Target, a bacterial four helix bundle protein: MEIVRIVYHLTKNWPREEMYGLTAQIRRAAVSIPANLAEGVGRGGPGEIGRFAQIALGSLYELDTLLYLGVELKYVPQTEVMPVRDRLTTLAKRISSFIRYQEDRK

Starting nanobody, numbered sequentially along its chain: QVKLEESGGGLVQAGGSLRLSCAASGSVDSIFAVGWFRQAPGKEREFVADIYYILDRTYYADSVKGRFTIYRDNYKNTVYLQMNSLKPEDTAVYYCNALLFDNMEYYWGQGTQVTVSS

Here is the predicted structure of the unmutated complex.
């Protein structure tokens, strides 16, 4: 998942004291997106695929919020975060379309 | 980016078999799922079957269950649709698509014609 690589790079040089704080939370939210998509497929059926895709979407919104907090705390400039948030907007639309597809064939 | 190339279509008599191939190249390690869809003249495109690369989980449209089998060959980066007991109603252009895990974007092939005669 491309977004995970981007987030780990973006948070690479954040303060060391955040390694167990905000940096950990942001990275966990990023990893949760592909992990939940994969878990839905593993459980089987369009219903479970759609349900876990909705959970992945929730992690995406959490990640977006935590990136905003990173900017507010001045760990990263807004100019570096904005392209990532644009990618998250696109990814959210694609995950939502995937959820609708699963619902339509349930 | 992924590029898809379908092959294996053609003309076959009712009751016959065909095997379609969807060969992928490019960023193939990112593929989450490959699916087959079909579109008959004057109809909307409809789902036929897909395979998720996680544990090779497969799903089929009701109209093809028991007759069609989707499977993949990791070494060739190719997904196959084995179509048995073909009916005139199966006549359509068959398209494969790939859903990429990295960006959840779909990539489509150009299609291959399947014609089932009486």
């Amino acid at each position: 998942m491309e977004i995970v690589r981007i987030v780990y790079h973006l948070t690479k040089n954040w303060p060391r004291e955040e390694m167990y704080g905000l940096t950990a939370q942001i990275r966990r939210a990023a990893v949760s997106i592909p992990a939940n998509l994969a878990e839905g497929v593993g459980r089987g059926g369009p219903g479970e695929i759609g349900r876990f895709a909705q959970i992945a979407l929730g992690s995406l919104y959490e990640l977006d919020t935590l990136l905003y907090l990173g900017v507010e705390l001045k760990y990263v400039p807004q100019t570096e975060v904005m392209p990532v948030r644009d990618r998250l907007t696109t990814l959210a639309k694609r995950i939502s379309s995937f959820i609708r597809y699963q619902e339509d064939r349930k | 980016q992924v590029k898809l190339e379908e092959s294996g279509g053609g003309l076959v008599q009712a009751g016959g078999s065909l095997r379609l191939s969807c060969a992928a190249s490019g960023s193939v390690d990112s593929i989450f799922a490959v699916g087959w869809f079909r579109q008959a003249p004057g109809k909307e495109r409809e789902f036929v079957a897909d395979i998720y690369y996680i544990l090779d989980r497969t799903y089929y449209a009701d109209s093809v269950k028991g007759r069609f089998t989707i499977y993949r060959d990791n070494y060739k980066n190719t997904v196959y649709l084995q179509m048995n007991s073909l009916k005139p109603e199966d006549t359509a252009v068959y398209y494969c698509n790939a859903l990429l895990f990295d960006n959840m974007e779909y990539y489509w092939g150009q299609g291959t014609q399947v014609t089932v005669s009486s």

Nothing here has been measured, and every structure and effect on binding is a model's prediction.

## Round 1: N103W

Given N103W in the binder's CDR3, the model expects greatly diminished binding. N103 hydrogen-bonds through its backbone to the target's R94, but the variant cannot be placed reliably on the target. That leaves no contacts to explain the loss, and the starting design remains the parent sequence.

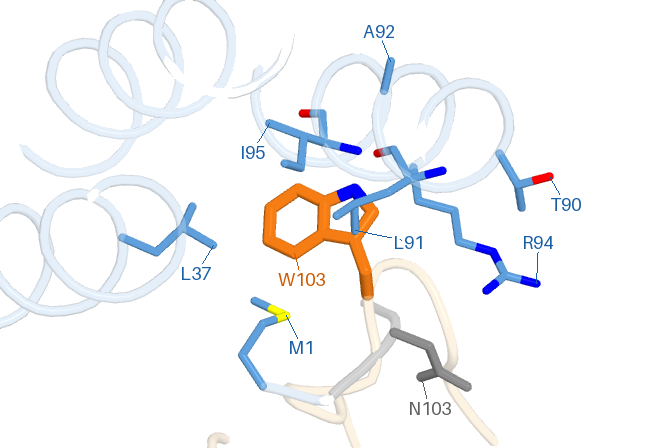
N103W overlaid on the earlier pose near target L91, R94 and I95, with the old side chain gray, the new one orange and target residues blue. Here and below, any dashes link polar atoms that lie close in one sampled model; only those that persist from model to model count as bonds in the text.

## Round 2: F101D

F101D, also in CDR3, is predicted to hurt binding. F101 rests against the target's M1, P34 and L37, whereas the aspartate variant has no dependable pose. A charged group probably sits poorly on this nonpolar patch, which offers little in exchange for the water it must shed. The edit is dropped.

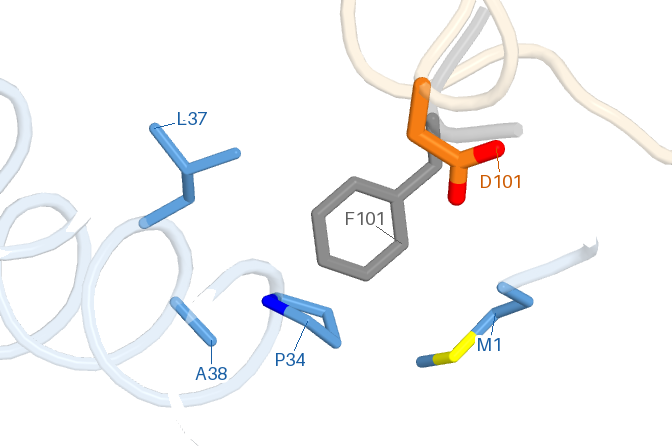
F101D beside target M1, P34, L37 and A38.

## Round 3: Y106P

With Y106P in CDR3, the modelled interaction suffers badly. Y106 only grazes the target's F98 and Y101, yet the variant's placement becomes uncertain. Proline restricts the backbone and removes its hydrogen-bond donor, so it may distort the loop. The parent sequence stands.

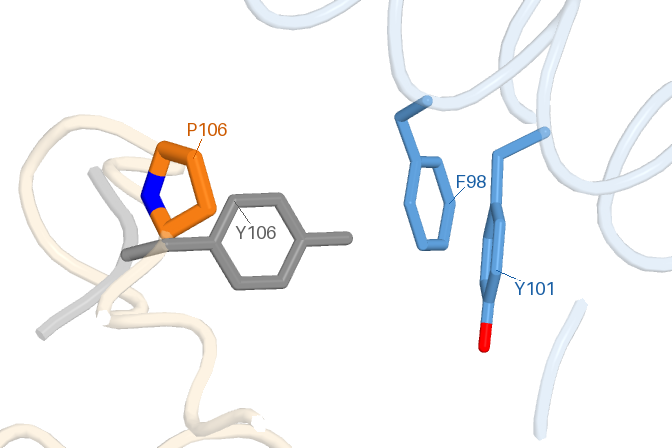
Y106P near target F98 and Y101.

## Round 4: Y59F

Carrying Y59F in CDR2, the binder is expected to bind more readily. Y59 hydrogen-bonds to the backbone of target G45 and lies against G45, P46, I49 and R105. Phenylalanine gives up that bond, keeps the packing and adds G44.

Nearby, binder F47 meets target R105, while binder D50 and R57 gain hydrogen bonds to target Y101 and the V41 backbone, respectively. The ring seems to matter more than the hydroxyl on this largely nonpolar surface. The variant becomes the parent sequence.

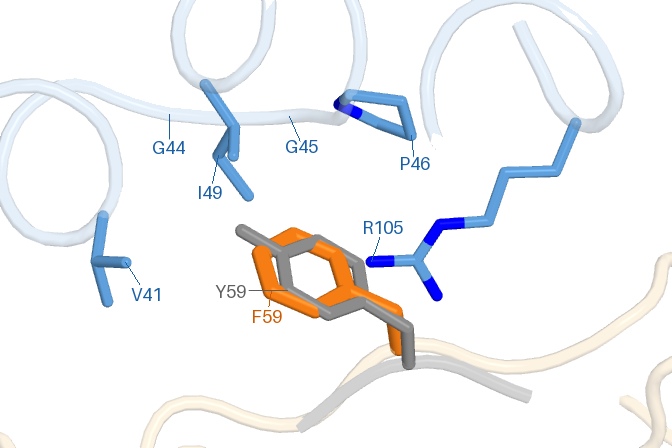
Y59F among target G44, G45, P46, I49 and R105.

## Round 5: D50E and N103W

Were the binder to take on D50E in CDR2 and N103W in CDR3, predicted binding would improve. E50 keeps the salt bridge to target R105, though its hydrogen bond to target Y101 and the binder's F47 contact disappear. W103 retains the backbone bond to R94, hydrogen-bonds to E2, and spreads over the target's E2, I3, I6, R87 and L91.

Both edits are carried forward, and neither can take sole credit. Tryptophan fared badly in round 1, without F59 and E50, so its effect appears to depend on the surrounding sequence.

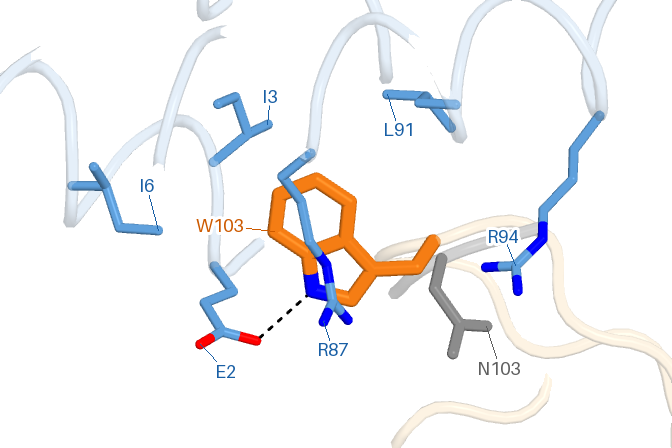
N103W among target E2, I3, I6, R87, L91 and R94.

## Round 6: F101I

F101I in CDR3 makes predicted binding much weaker. F101 contacts the target's P34 and L37, and the variant yields no trustworthy pose. Isoleucine is also hydrophobic, so the lost contacts offer no clear explanation. The parent sequence is retained.

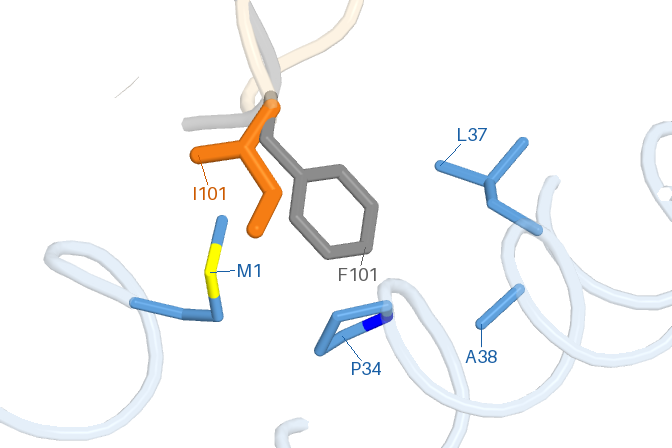
F101I overlaid on the earlier pose beside target P34 and L37.

## Round 7: R57S and W103D

Given R57S in CDR2 and W103D in CDR3, the model expects sharply diminished binding. R57 leans on target V41 and hydrogen-bonds to its backbone, while serine scarcely reaches it. D103 keeps only the backbone bond to target R94, giving up tryptophan's broad packing. Either loss could contribute, and both edits are discarded.

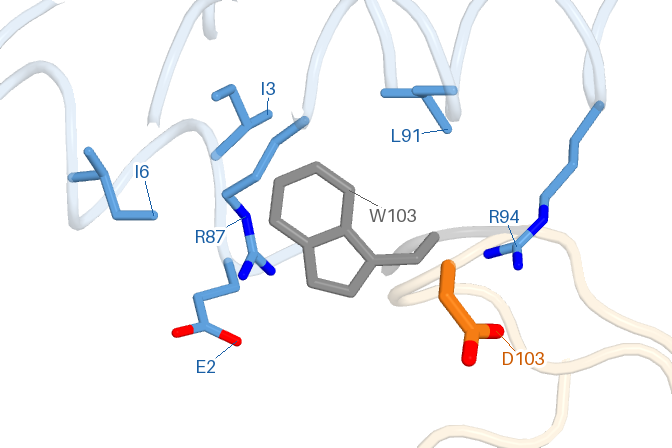
W103D near target E2, I3, I6, R87, L91 and R94.

## Round 8: W103L

W103L is computed to hurt binding. Leucine preserves this CDR3 position's backbone bond to target R94, but loses the hydrogen bond to E2 and the packing on E2, I3, I6, R87 and L91. This single edit suggests that hydrophobicity is not enough here, and that tryptophan's broad ring supplies the necessary reach. W103 stays.

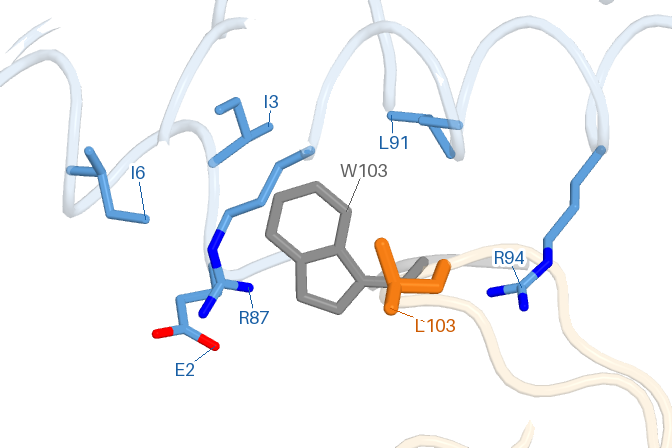
W103L facing target I3, I6, L91 and R94.

## Round 9: E50D and W103T

With E50D in CDR2 and W103T in CDR3, the predicted interaction suffers heavily. D50 still pairs with target R105, and binder F47 regains its contact there. T103 holds only the backbone bond to target R94. The missing tryptophan packing is a plausible cause, given round 8, but the edits are not separated. Neither is kept.

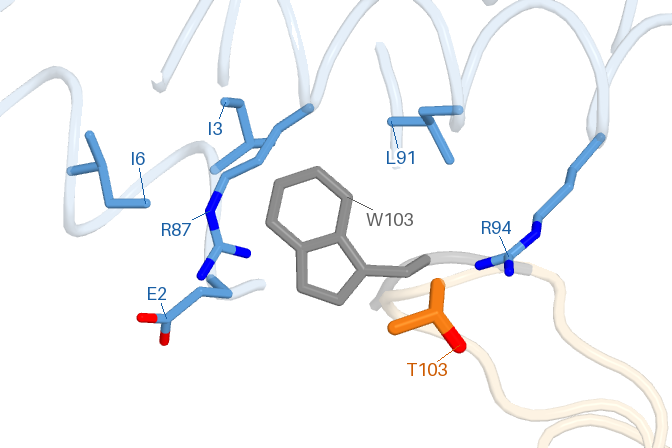
W103T near target E2, I3, I6, R87, L91 and R94.

## Round 10: E50Y

Carrying E50Y in CDR2, the binder is expected to bind far less readily. E50 forms a salt bridge with target R105, which a neutral tyrosine cannot do, and the model finds no convincing pose. Lost charge pairing, added bulk or both may be responsible. The parent sequence is unchanged.

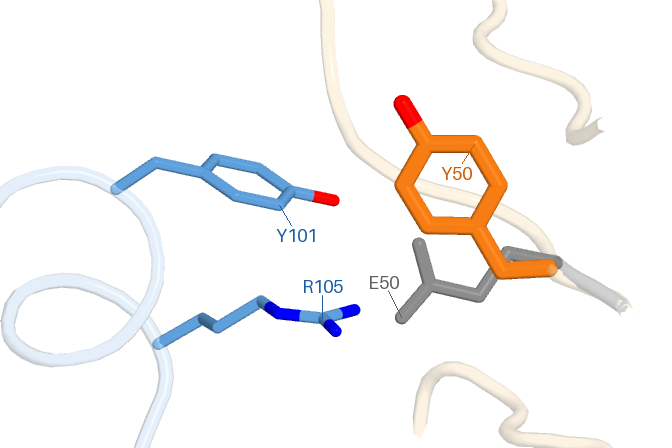
E50Y overlaid on the earlier pose beside target Y101 and R105.

## Round 11: D102E

Were the binder to take on D102E in CDR3, modelled binding would improve. D102 touches the target's M1 and E2 and hydrogen-bonds to the E2 backbone. E102 instead lies against E2, I3 and P34 and bonds to the I3 backbone. Binder W103 trades its E2 contacts for a bond to the M1 backbone, and binder F32 leaves target L37.

Both acids sit near the like charge of E2, so the gain may come from glutamate's longer reach. This becomes the parent sequence.

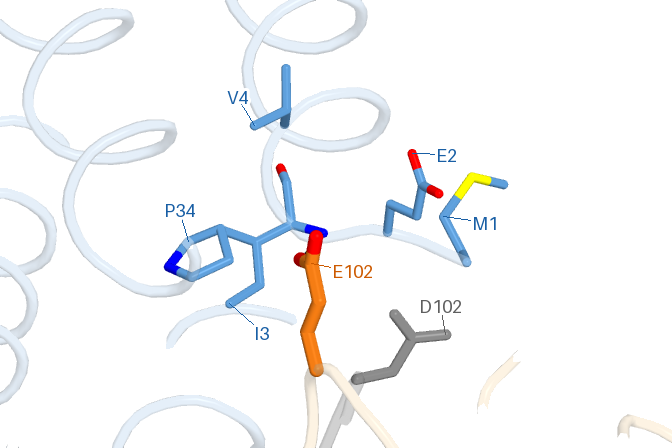
D102E beside target M1, E2, I3 and P34.

## Round 12: R57G

R57G in CDR2 makes computed binding far weaker. R57 lies along the target's V41 and G44 and hydrogen-bonds to both backbones, while glycine makes no lasting contact. A new contact from binder L55 to target G42 does not compensate. Arginine's length and donor groups probably suit this spot, where a helix gives way to a loop. R57 is retained.

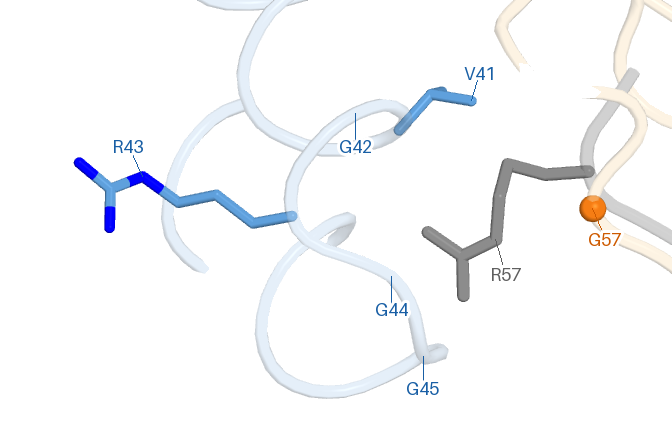
R57G near target V41, G42, R43 and G44.

## Round 13: F101L

Given F101L in CDR3, the model expects essentially unaltered binding. Leucine covers the target's P34 and L37 as phenylalanine does, suggesting that an aromatic ring is dispensable in this parent sequence. Neighbouring contacts shift, with binder F32 regaining target L37 and binder W103 losing target I6. The edit is not adopted.

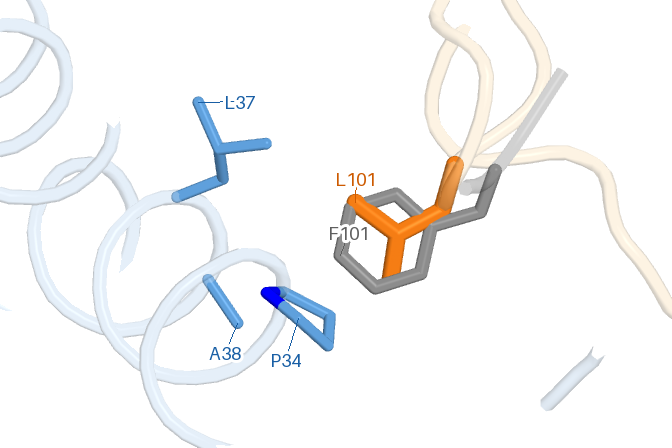
F101L beside target P34, L37 and A38.

## Round 14: F101I

F101I, tried on the current parent sequence, is predicted to help binding. I101 keeps the contacts with target P34 and L37. Binder F32 and E105 gain packing on target L37 and R94, respectively, while binder E102 lets go of P34 and the I3 backbone.

The only difference from round 6 is E102 in place of D102, so these adjacent CDR3 positions appear coupled, though the contacts do not show how. The edit is carried forward.

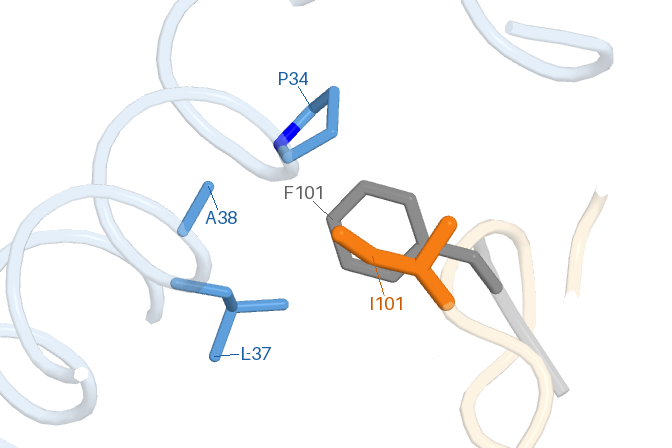
F101I beside target P34, L37 and A38.

## Round 15: A33S

With A33S in CDR1, the modelled interaction is about the same. Neither alanine nor serine makes persistent contact with the target, so the added hydroxyl presumably has nothing there to engage. The parent sequence keeps A33.

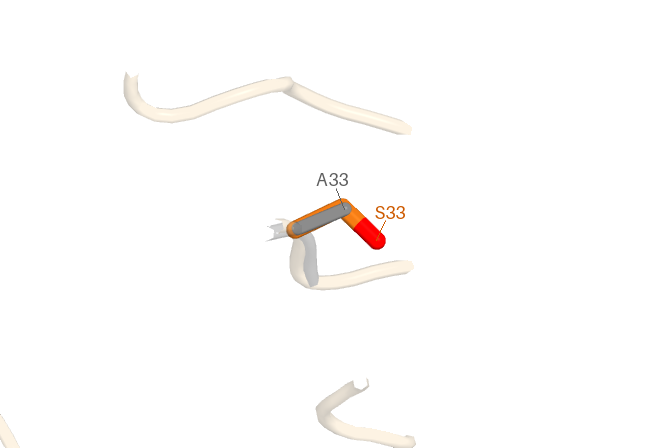
A33S, with no target residue close enough to draw.

## Round 16: R57Q

Carrying R57Q in CDR2, the binder is expected to bind less readily. Glutamine still touches target G44 but loses arginine's packing on V41 and its hydrogen bond to that backbone. As with serine and glycine, the shorter side chain seems unable to hold V41. The edit is dropped.

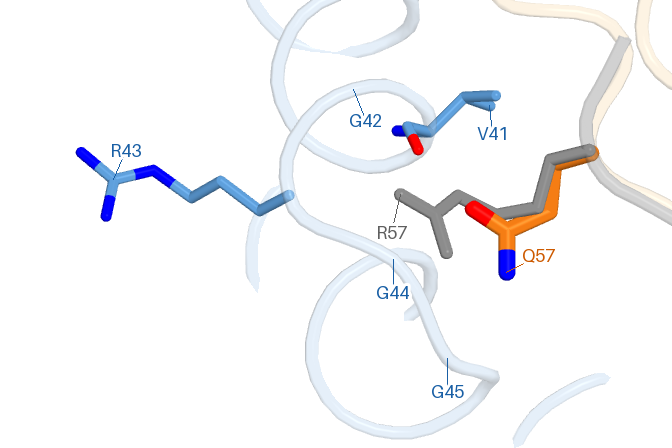
R57Q near target V41, G42 and G44.

## What the predictions favor

The best design comes from round 14 and combines D50E, Y59F, F101I, D102E and N103W. It has a confidently modelled interface and is predicted to bind far better than the start.

Its sequence is: QVKLEESGGGLVQAGGSLRLSCAASGSVDSIFAVGWFRQAPGKEREFVAEIYYILDRTFYADSVKGRFTIYRDNYKNTVYLQMNSLKPEDTAVYYCNALLIEWMEYYWGQGTQVTVSS

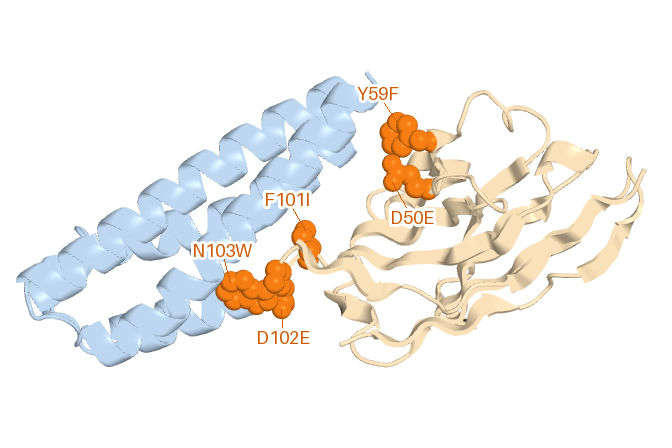
The final complex, with the target pale blue, the binder pale orange and side chains that differ from the start shown as orange spheres.

In CDR2, the predictions favor an acid at 50 facing target R105, arginine at 57 against V41 and G44, and phenylalanine at 59 over G45, P46 and I49. In CDR3, they favor a hydrophobic residue at 101 on target P34 and L37, glutamate over aspartate at 102, and tryptophan at 103 across I3, I6, R87 and L91. Context matters: I101 helps only alongside E102, and W103 is favored only in designs carrying F59 and E50.

Binder F32, Y52, I54, L99 and M104 supply further packing around target L37, V41 and F98, and binder E105 pairs with target R94, although none of these was varied. The predictions argue against tyrosine at 50, shorter side chains at 57, aspartate at 101, proline at 106, and smaller replacements for W103 once it is seated.